Biochemist: The target is NAD kinase (nadK) from Syntrophomonas wolfei subsp. wolfei: MKIILVNNRFKENTEKKAQEIAGQLSALNVEVIIDNGLDEPYAGTVDFIMVLGGDGTMLRAARRYGQRAIPVLGVNMGTVGFLSNIEINELAEYLPLILREEYSLEARMMLEVAVFQQQSLLTRVFCLNELLLRSNSPRMLSFALEISGQKLEPYRGDGLIVSTTTGSTAYSLSAGGPIADPQLDAFIVTPVASHIINKRPLVVSPEREISLHLLEEREAIIGIDGQIKMDFGAENRVLIKRAPHPLLMVNLKAKPFFTSIDRSLQRQ

The starting antibody Fv, numbered sequentially along each chain, is: VH: QVQLVQSGAEVKKPGSSVKVSCKASGGTFSSYAIHWVRQAPGQGLEWMGVIIPILGTADYNQRFKGRVTITADESTSTAYMELSSLRSEDTAVYYCARGHTYKTSHGYFDYWGQGTLVTVSS VL: DIVMTQTPLSLSVTPGQPASISCRSSQSLLHSRGFNYLHWYLQKPGQSPQLLIYLGSNRASGVPDRFSGSGSGTDFTLKISRVEAEDVGVYYCMQALQTPLTFGQGTKLEIK

Predicted starting complex, target first:
Amino acid sequence: MKIILVNNRFKENTEKKAQEIAGQLSALNVEVIIDNGLDEPYAGTVDFIMVLGGDGTMLRAARRYGQRAIPVLGVNMGTVGFLSNIEINELAEYLPLILREEYSLEARMMLEVAVFQQQSLLTRVFCLNELLLRSNSPRMLSFALEISGQKLEPYRGDGLIVSTTTGSTAYSLSAGGPIADPQLDAFIVTPVASHIINKRPLVVSPEREISLHLLEEREAIIGIDGQIKMDFGAENRVLIKRAPHPLLMVNLKAKPFFTSIDRSLQRQ
Amino acid sequence: QVQLVQSGAEVKKPGSSVKVSCKASGGTFSSYAIHWVRQAPGQGLEWMGVIIPILGTADYNQRFKGRVTITADESTSTAYMELSSLRSEDTAVYYCARGHTYKTSHGYFDYWGQGTLVTVSS
Amino acid sequence: DIVMTQTPLSLSVTPGQPASISCRSSQSLLHSRGFNYLHWYLQKPGQSPQLLIYLGSNRASGVPDRFSGSGSGTDFTLKISRVEAEDVGVYYCMQALQTPLTFGQGTKLEIK
């Protein structure tokens, strides 16, 4: 069995714990590939991904591996979020089930984001929570939103969030978007500090294509999951679709979303 | 408790098609593979194929390729097996079974439907 | 396709006596993970198959401890230490290493 163990190298306690867990797994004849974020994603075949840390570490694992249809387990290391399933001190208890593949999966929709310069594809990335378009200056943006070729009235304001349902409890929530059941597939489109009073958050079918571009020369940024930033100008366009594959999250321990919302939000 | 309940017995003429349903209850439907296995009278078990609802993929025994279609409806927790161009040798009991994993292979079948008798006669 | 061969195809046993069923595969079922993807089922008269043994040697929930599985690679054995009247039926091995999944021919167990 081959496992990727994802951690954050810059947190001392997570690196030490990752080495301890890798040793335990190796003693059970499990081959372990450690991904601490410094190297390229492991390209070989693996059976399972174990994420040691909080939601941020899970977001990186999702971007790196989420399109490969590999089960991903979130293991909490102290701060409870929305994406962990078990606690680190429970891992020994659940490890036999992991090795025998005796667990369920929950699909989480991801975004496919393609950024163009004029007609040329510059980059394609995937994300679990959201794409943020925002101004890179004190000045407002004027931008166009198209949904499956349908042009909406122009937007003016600080920017726009296009979120998955999983991302509904992240930046989208702070910008006034709804909390969504992560078992639903949908886009949530949330304006950021809009000067257009009638621009409300939209819930959009996952089958739609969403396009964004600036209507005037401004310096803007595309943010991905709050962790990747790309410059965005009047020569650029971004196309957003449902990603071909969902993130396959492992469920070993029941974690009711609705009864835990307040606790999870208070701890973030 | 996980249960798999199949549609009732059918009598079909050669050249026609049959569609057997398998409704799952008492557990998560989408994350487990649903397999189809048939048993001709007095004969052994023959694997026909599998669907993995969470991935939206199906795989078939090559013996049935072109005649078998396996689908799933997550909203009703129901899998379907359709066998076309029926022959008399397709007379069998058709079972659905749940694999313990989401994969097309490696799974053991921990829950089985009651079986559906399909009789192909003129 | 992986061919699964069971012996014997029929077995008649006095109650309280042991029984042994052999299953051989045309290629090794031992995966690089260290598991043998070989499972055993019992089909009692007029019933659907039911899981007995998974991954070569693990008893399914509710299966009495008189049932045991052993073997590795290409050769596997199901043993019943003391046959009881309720054990009557047809026993099948199944490989799950790769698709198409394949069954042995079955072993009919009867009481003398």

Structural biologist: All the structures and binding outcomes here are computed, not measured.

Biochemist: The first trial is H:His106→Ser/L:Arg33→Ser/L:Gln98→Arg, with H: and L: marking the antibody's heavy and light chains. What happens?

Structural biologist: H:His106 grazes target Glu101, L:Arg33 salt-bridges to it and lies against target Met1, and L:Gln98 has no stable contact. Predicted binding is greatly reduced. No reliable pose emerges, so losing two partners of Glu101 is only a possible cause.

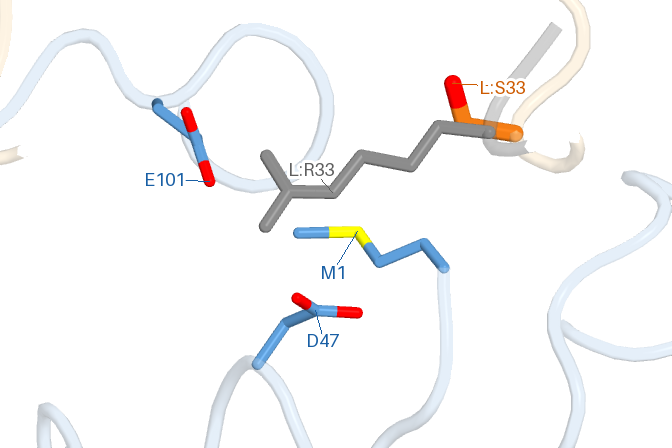
L:Arg33→Ser, with the old side chain gray, the new one orange, and target Met1, Asp47 and Glu101 blue. In every panel, a dashed line is a polar contact in that particular model; the discussion ignores those that don't recur across predictions.

Biochemist: From the start again, what about H:His35→Ser/H:Tyr102→Trp/L:Arg33→Ile?

Structural biologist: H:His35 has no target partner, H:Tyr102 rests on target Pro71, Tyr103 and Leu105, and L:Arg33 meets Met1 and Glu101. This is a slightly better predicted binder and becomes the current lead. The tryptophan keeps the packing and hydrogen-bonds to Tyr103, while the isoleucine retains only Met1. New hydrogen bonds from H:His106 to Glu101 and from the L:Ser32 backbone to target Asn29 may offset the lost salt bridge.

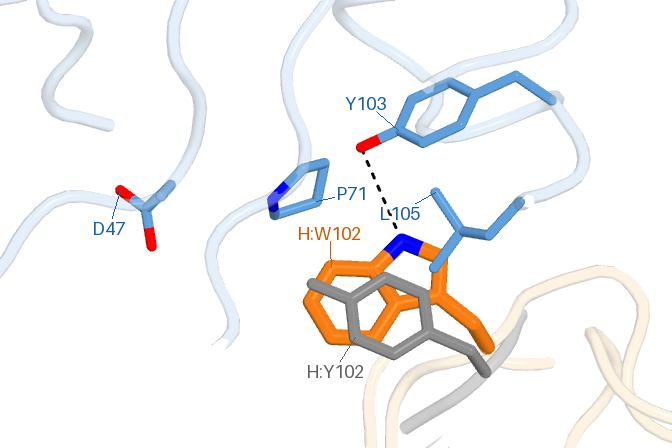
H:Tyr102→Trp beside target Asp47, Pro71, Tyr103 and Leu105.

Biochemist: And H:Ser35→His/L:Asn36→Thr?

Structural biologist: Neither residue engages the target. The pair is predicted to be tolerated, without displacing the current lead. The replacements make no lasting contact either, though H:Lys103 gains a salt bridge to target Asp47.

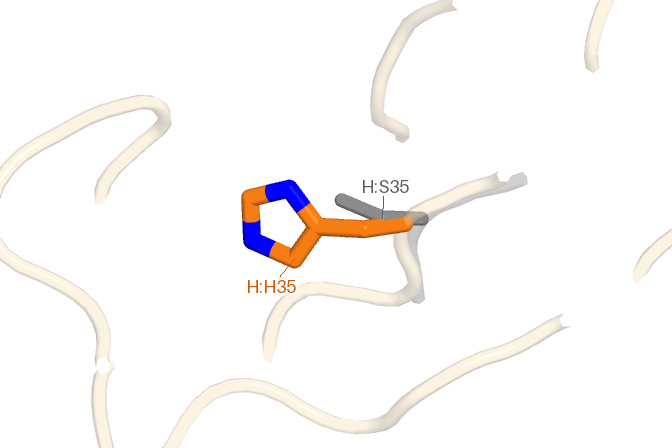
H:Ser35→His, with no target residue close enough to draw.

Biochemist: What about H:Ser35→His/L:His39→Tyr?

Structural biologist: Again, neither has a steady target contact. The variant is far less likely to bind, by the model, and has no dependable pose. Since H:His35 is tolerated in the previous trial, suspicion falls on L:Tyr39, whose bulk might disturb the antibody's own loops.

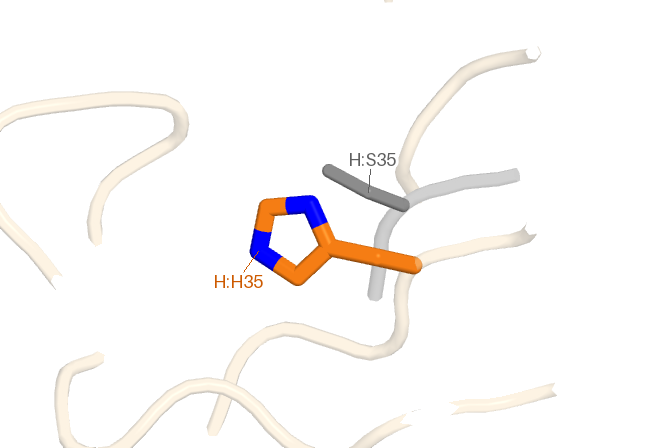
H:Ser35→His, without any target residue in drawing range.

Biochemist: How does H:Ser35→His/H:Leu55→Met fare?

Structural biologist: Of the two, only H:Leu55 touches the target, at Leu248. Predicted binding is improved, making this the current lead. Methionine keeps that hydrophobic contact, and H:Lys103 pairs with Asp47. That bridge also appears in the tolerated H:His35 variant, so it hardly explains the gain alone.

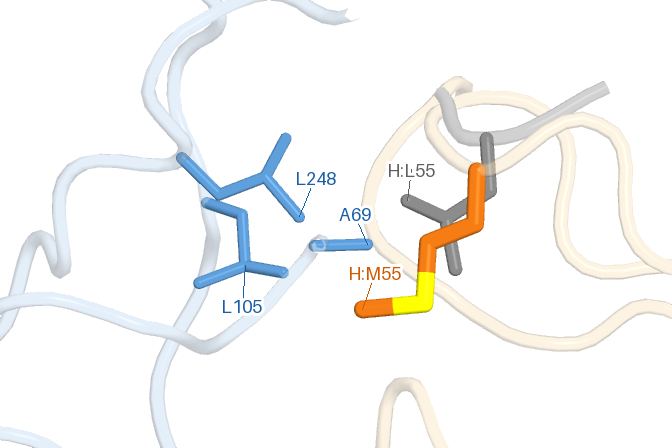
H:Leu55→Met near target Ala69, Leu105 and Leu248.

Biochemist: Next is H:Met55→Leu/H:His106→Gln.

Structural biologist: H:Met55 sits against Leu248, and H:His106 hydrogen-bonds to Glu101. The pair is predicted to be severely damaging, and no pose can be trusted. Leucine at H:55 is compatible with earlier leads, so losing the histidine is the likelier cause.

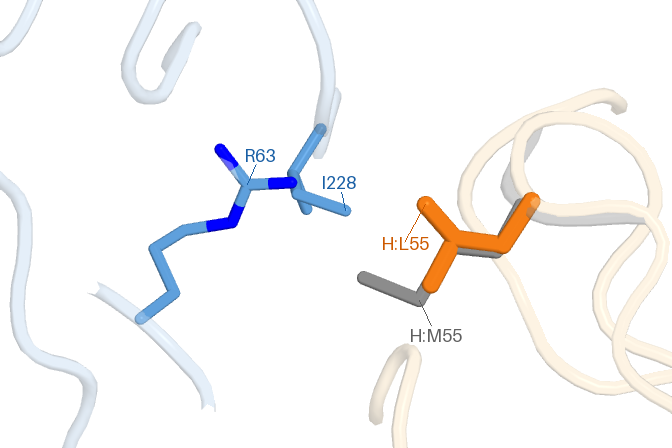
H:Met55→Leu, with the old binder laid onto the new pose, near target Arg63 and Ile228.

Biochemist: And H:Ser31→Asn/H:Met55→Leu?

Structural biologist: H:Ser31 touches target Ser104 and Leu105 and hydrogen-bonds to the latter's backbone, while H:Met55 meets Leu248. This is a poorer predicted binder. Both replacements preserve those contacts, but the H:Trp102 bond to Tyr103 and the H:Lys103 bridge to Asp47 disappear, perhaps through a small shift in pose.

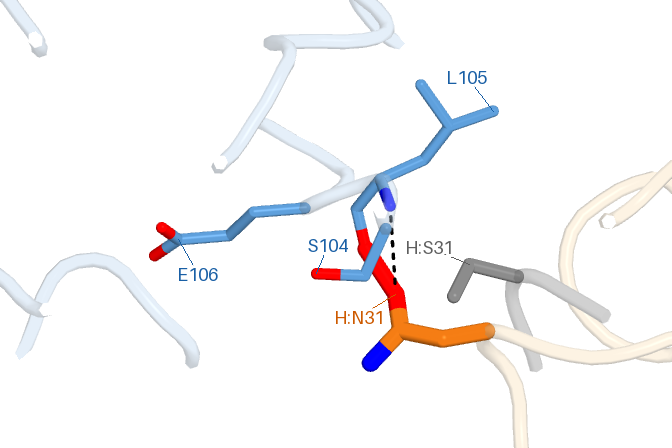
H:Ser31→Asn beside target Ser104, Leu105 and Glu106.

Biochemist: What does H:Met55→Leu/H:Thr57→Tyr do?

Structural biologist: H:Met55 contacts Leu248, and H:Thr57 has no regular partner. Predicted binding is essentially unchanged, so the current lead stays. Leucine still meets Leu248, and the tyrosine finds nothing to hold. H:Trp102 lets go of Tyr103, suggesting that contact is dispensable.

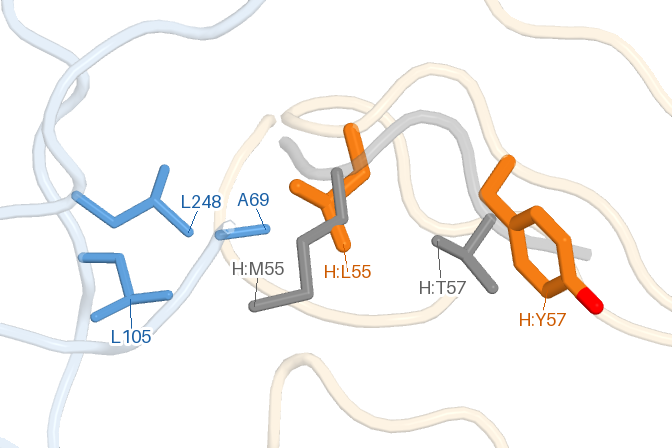
H:Met55→Leu/H:Thr57→Tyr with target Ala69, Leu105 and Leu248.

Biochemist: And H:Met55→Leu/L:Asn58→Glu?

Structural biologist: The methionine again starts on Leu248, while L:Asn58 lacks a stable contact. This variant outperforms the current lead in silico and replaces it. Leucine keeps Leu248, and the glutamate has no steady partner. Other trials restoring leucine show no gain, which points to the glutamate, although the contacts don't explain why.

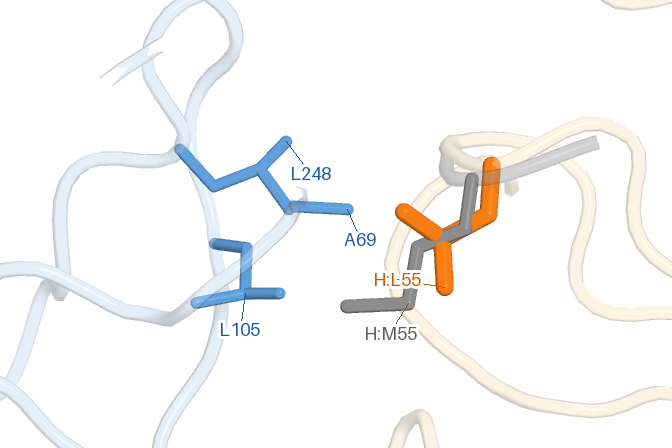
H:Met55→Leu near target Ala69, Leu105 and Leu248.

Biochemist: What about H:Tyr32→Thr/L:Ser32→Gln/L:Ile33→Tyr?

Structural biologist: H:Tyr32 leans on Ser104, the L:Ser32 backbone bonds to Asn29, and L:Ile33 rests on Met1. Predicted binding is sharply reduced. L:Tyr33 bonds to the Met1 backbone and reaches target Val30 and Leu99, and H:Thr101 gains a bond to the Glu101 backbone. However, H:Thr32 loses Ser104, L:Gln32 only brushes Met1 and Asn29, and H:His100 loses its hydrogen bond to the backbone of target Arg100. Those losses may outweigh the additions.

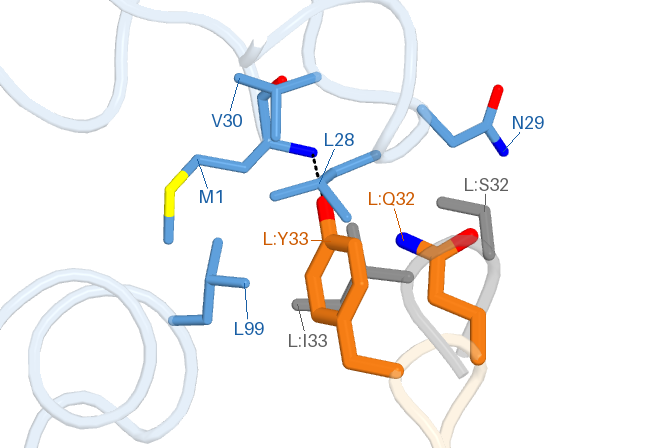
L:Ser32→Gln/L:Ile33→Tyr among target Met1, Leu28, Asn29, Val30 and Leu99.

Biochemist: How about L:His31→Arg/L:Ser32→Asp/L:Phe35→Leu?

Structural biologist: L:His31 skims Met1, L:Ser32 bonds to Asn29, and L:Phe35 covers Leu99 and Arg100. The combination is predicted to be advantageous and is carried forward. L:Arg31 lightly touches Met1 and Asp47, L:Asp32 keeps the backbone bond, and L:Leu35 retains only Arg100. A positive charge near Asp47 may help, but no mutation is isolated.

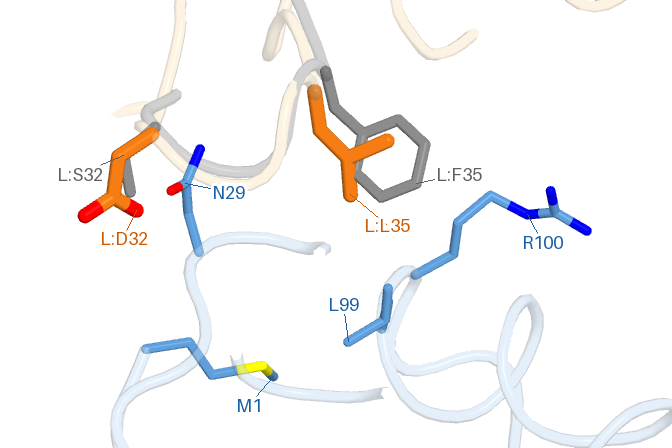
L:Ser32→Asp/L:Phe35→Leu with target Met1, Asn29, Leu99 and Arg100.

Biochemist: Next is H:Val50→Gly/H:Thr57→Arg.

Structural biologist: Neither residue has a lasting target contact. Predicted binding is slightly improved, giving a new current lead. The replacements find no partners either, so the effect is probably indirect. H:Leu55 settles against target Ala69 and Leu248, and H:His106 against Glu101. Meanwhile H:Ser31 loses its packing against Leu105, H:Tyr32 leaves Ser104, and the H:Lys103 bridge to Asp47 breaks.

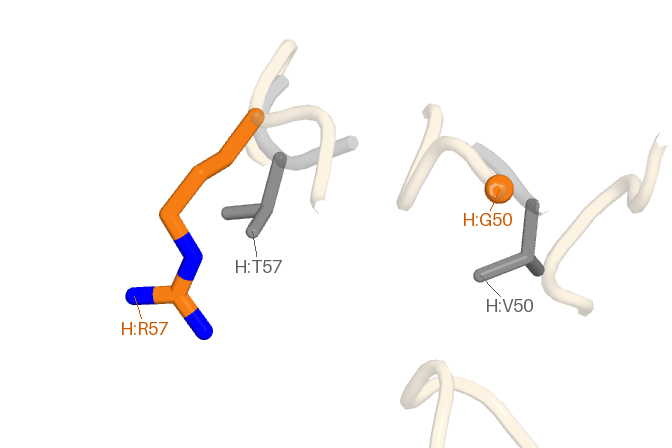
H:Val50→Gly/H:Thr57→Arg, with no target residue near enough to show.

Biochemist: And L:Ile33→Ser/L:Leu35→Ser/L:Glu58→Asp?

Structural biologist: L:Ile33 lies against Met1 and L:Leu35 against Arg100, while L:Glu58 has no firm contact. The variant underperforms badly in silico. L:Asp58 gains a salt bridge to Arg100, but L:Ser33 merely grazes target Leu28 and L:Ser35 holds nothing. H:Leu55 also leaves Leu248, and L:Asp32 loses a bond to the Met1 backbone. Small polar serines probably cannot replace the nonpolar packing.

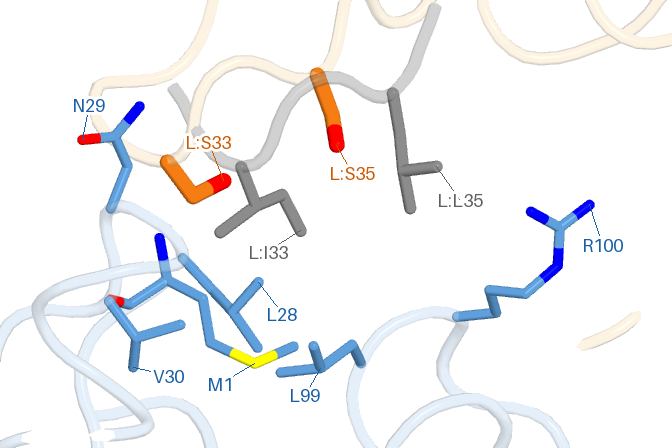
L:Ile33→Ser/L:Leu35→Ser near target Met1, Leu28, Asn29, Val30, Leu99 and Arg100.

Biochemist: What comes of H:Ser30→Lys/H:Gly56→Ser/L:Leu55→Phe?

Structural biologist: Only L:Leu55 starts with a steady contact, on Arg100. This design is slightly more likely to bind, by the model, and is kept. H:Lys30 just reaches target Ala107, H:Ser56 has no partner, and L:Phe55 stays on Arg100. An aromatic ring may suit arginine's flat, charged end, though the gain belongs to all three mutations together.

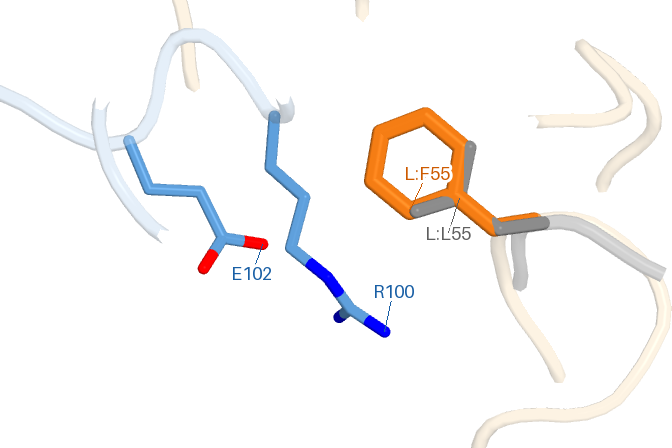
L:Leu55→Phe beside target Arg100 and Glu102.

Biochemist: Which design is best overall?

Structural biologist: That last one, a far better predicted binder than the start, with a confidently modelled interface: VH: QVQLVQSGAEVKKPGSSVKVSCKASGGTFKSYAIHWVRQAPGQGLEWMGGIIPILSRADYNQRFKGRVTITADESTSTAYMELSSLRSEDTAVYYCARGHTWKTSHGYFDYWGQGTLVTVSS VL: DIVMTQTPLSLSVTPGQPASISCRSSQSLLRDIGLNYLHWYLQKPGQSPQLLIYFGSERASGVPDRFSGSGSGTDFTLKISRVEAEDVGVYYCMQALQTPLTFGQGTKLEIK

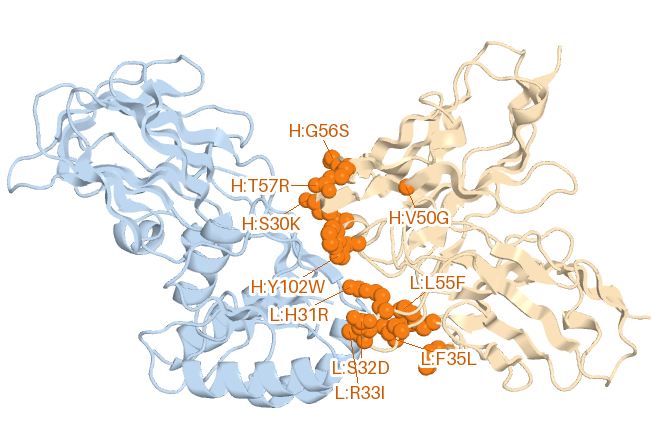
The final complex, with the target pale blue, the binder pale orange, and side chains that differ from the start as orange spheres.

Biochemist: So what does this target want from a binder?

Structural biologist: The predictions favor hydrophobic side chains at H:54 and H:55 against target Ala69, Leu105, Ala107 and Leu248, and an aromatic at H:102 over Pro71 and Leu105. The target's acidic residues take polar or positive partners: H:Lys103 and H:His106 for Glu101, H:Tyr108 for Glu102, and L:Arg31, which ends up salt-bridged to Asp47.

They also favor surrounding target Arg100. In the final model, L:Leu35 and L:Phe55 press against it, L:Glu58 forms a salt bridge, and H:His100 bonds to its backbone. Nonpolar L:Ile33 covers Met1, while hydrogen bonds link H:Ser31 to the Leu105 backbone and the L:Asp32 backbone to Asn29.

The predictions argue against replacing H:His106, putting serine at L:33 or L:35, putting tyrosine at L:39, or combining H:Thr32 with L:Gln32 and L:Tyr33. Each warning comes from mutations made together, so individual blame remains an inference.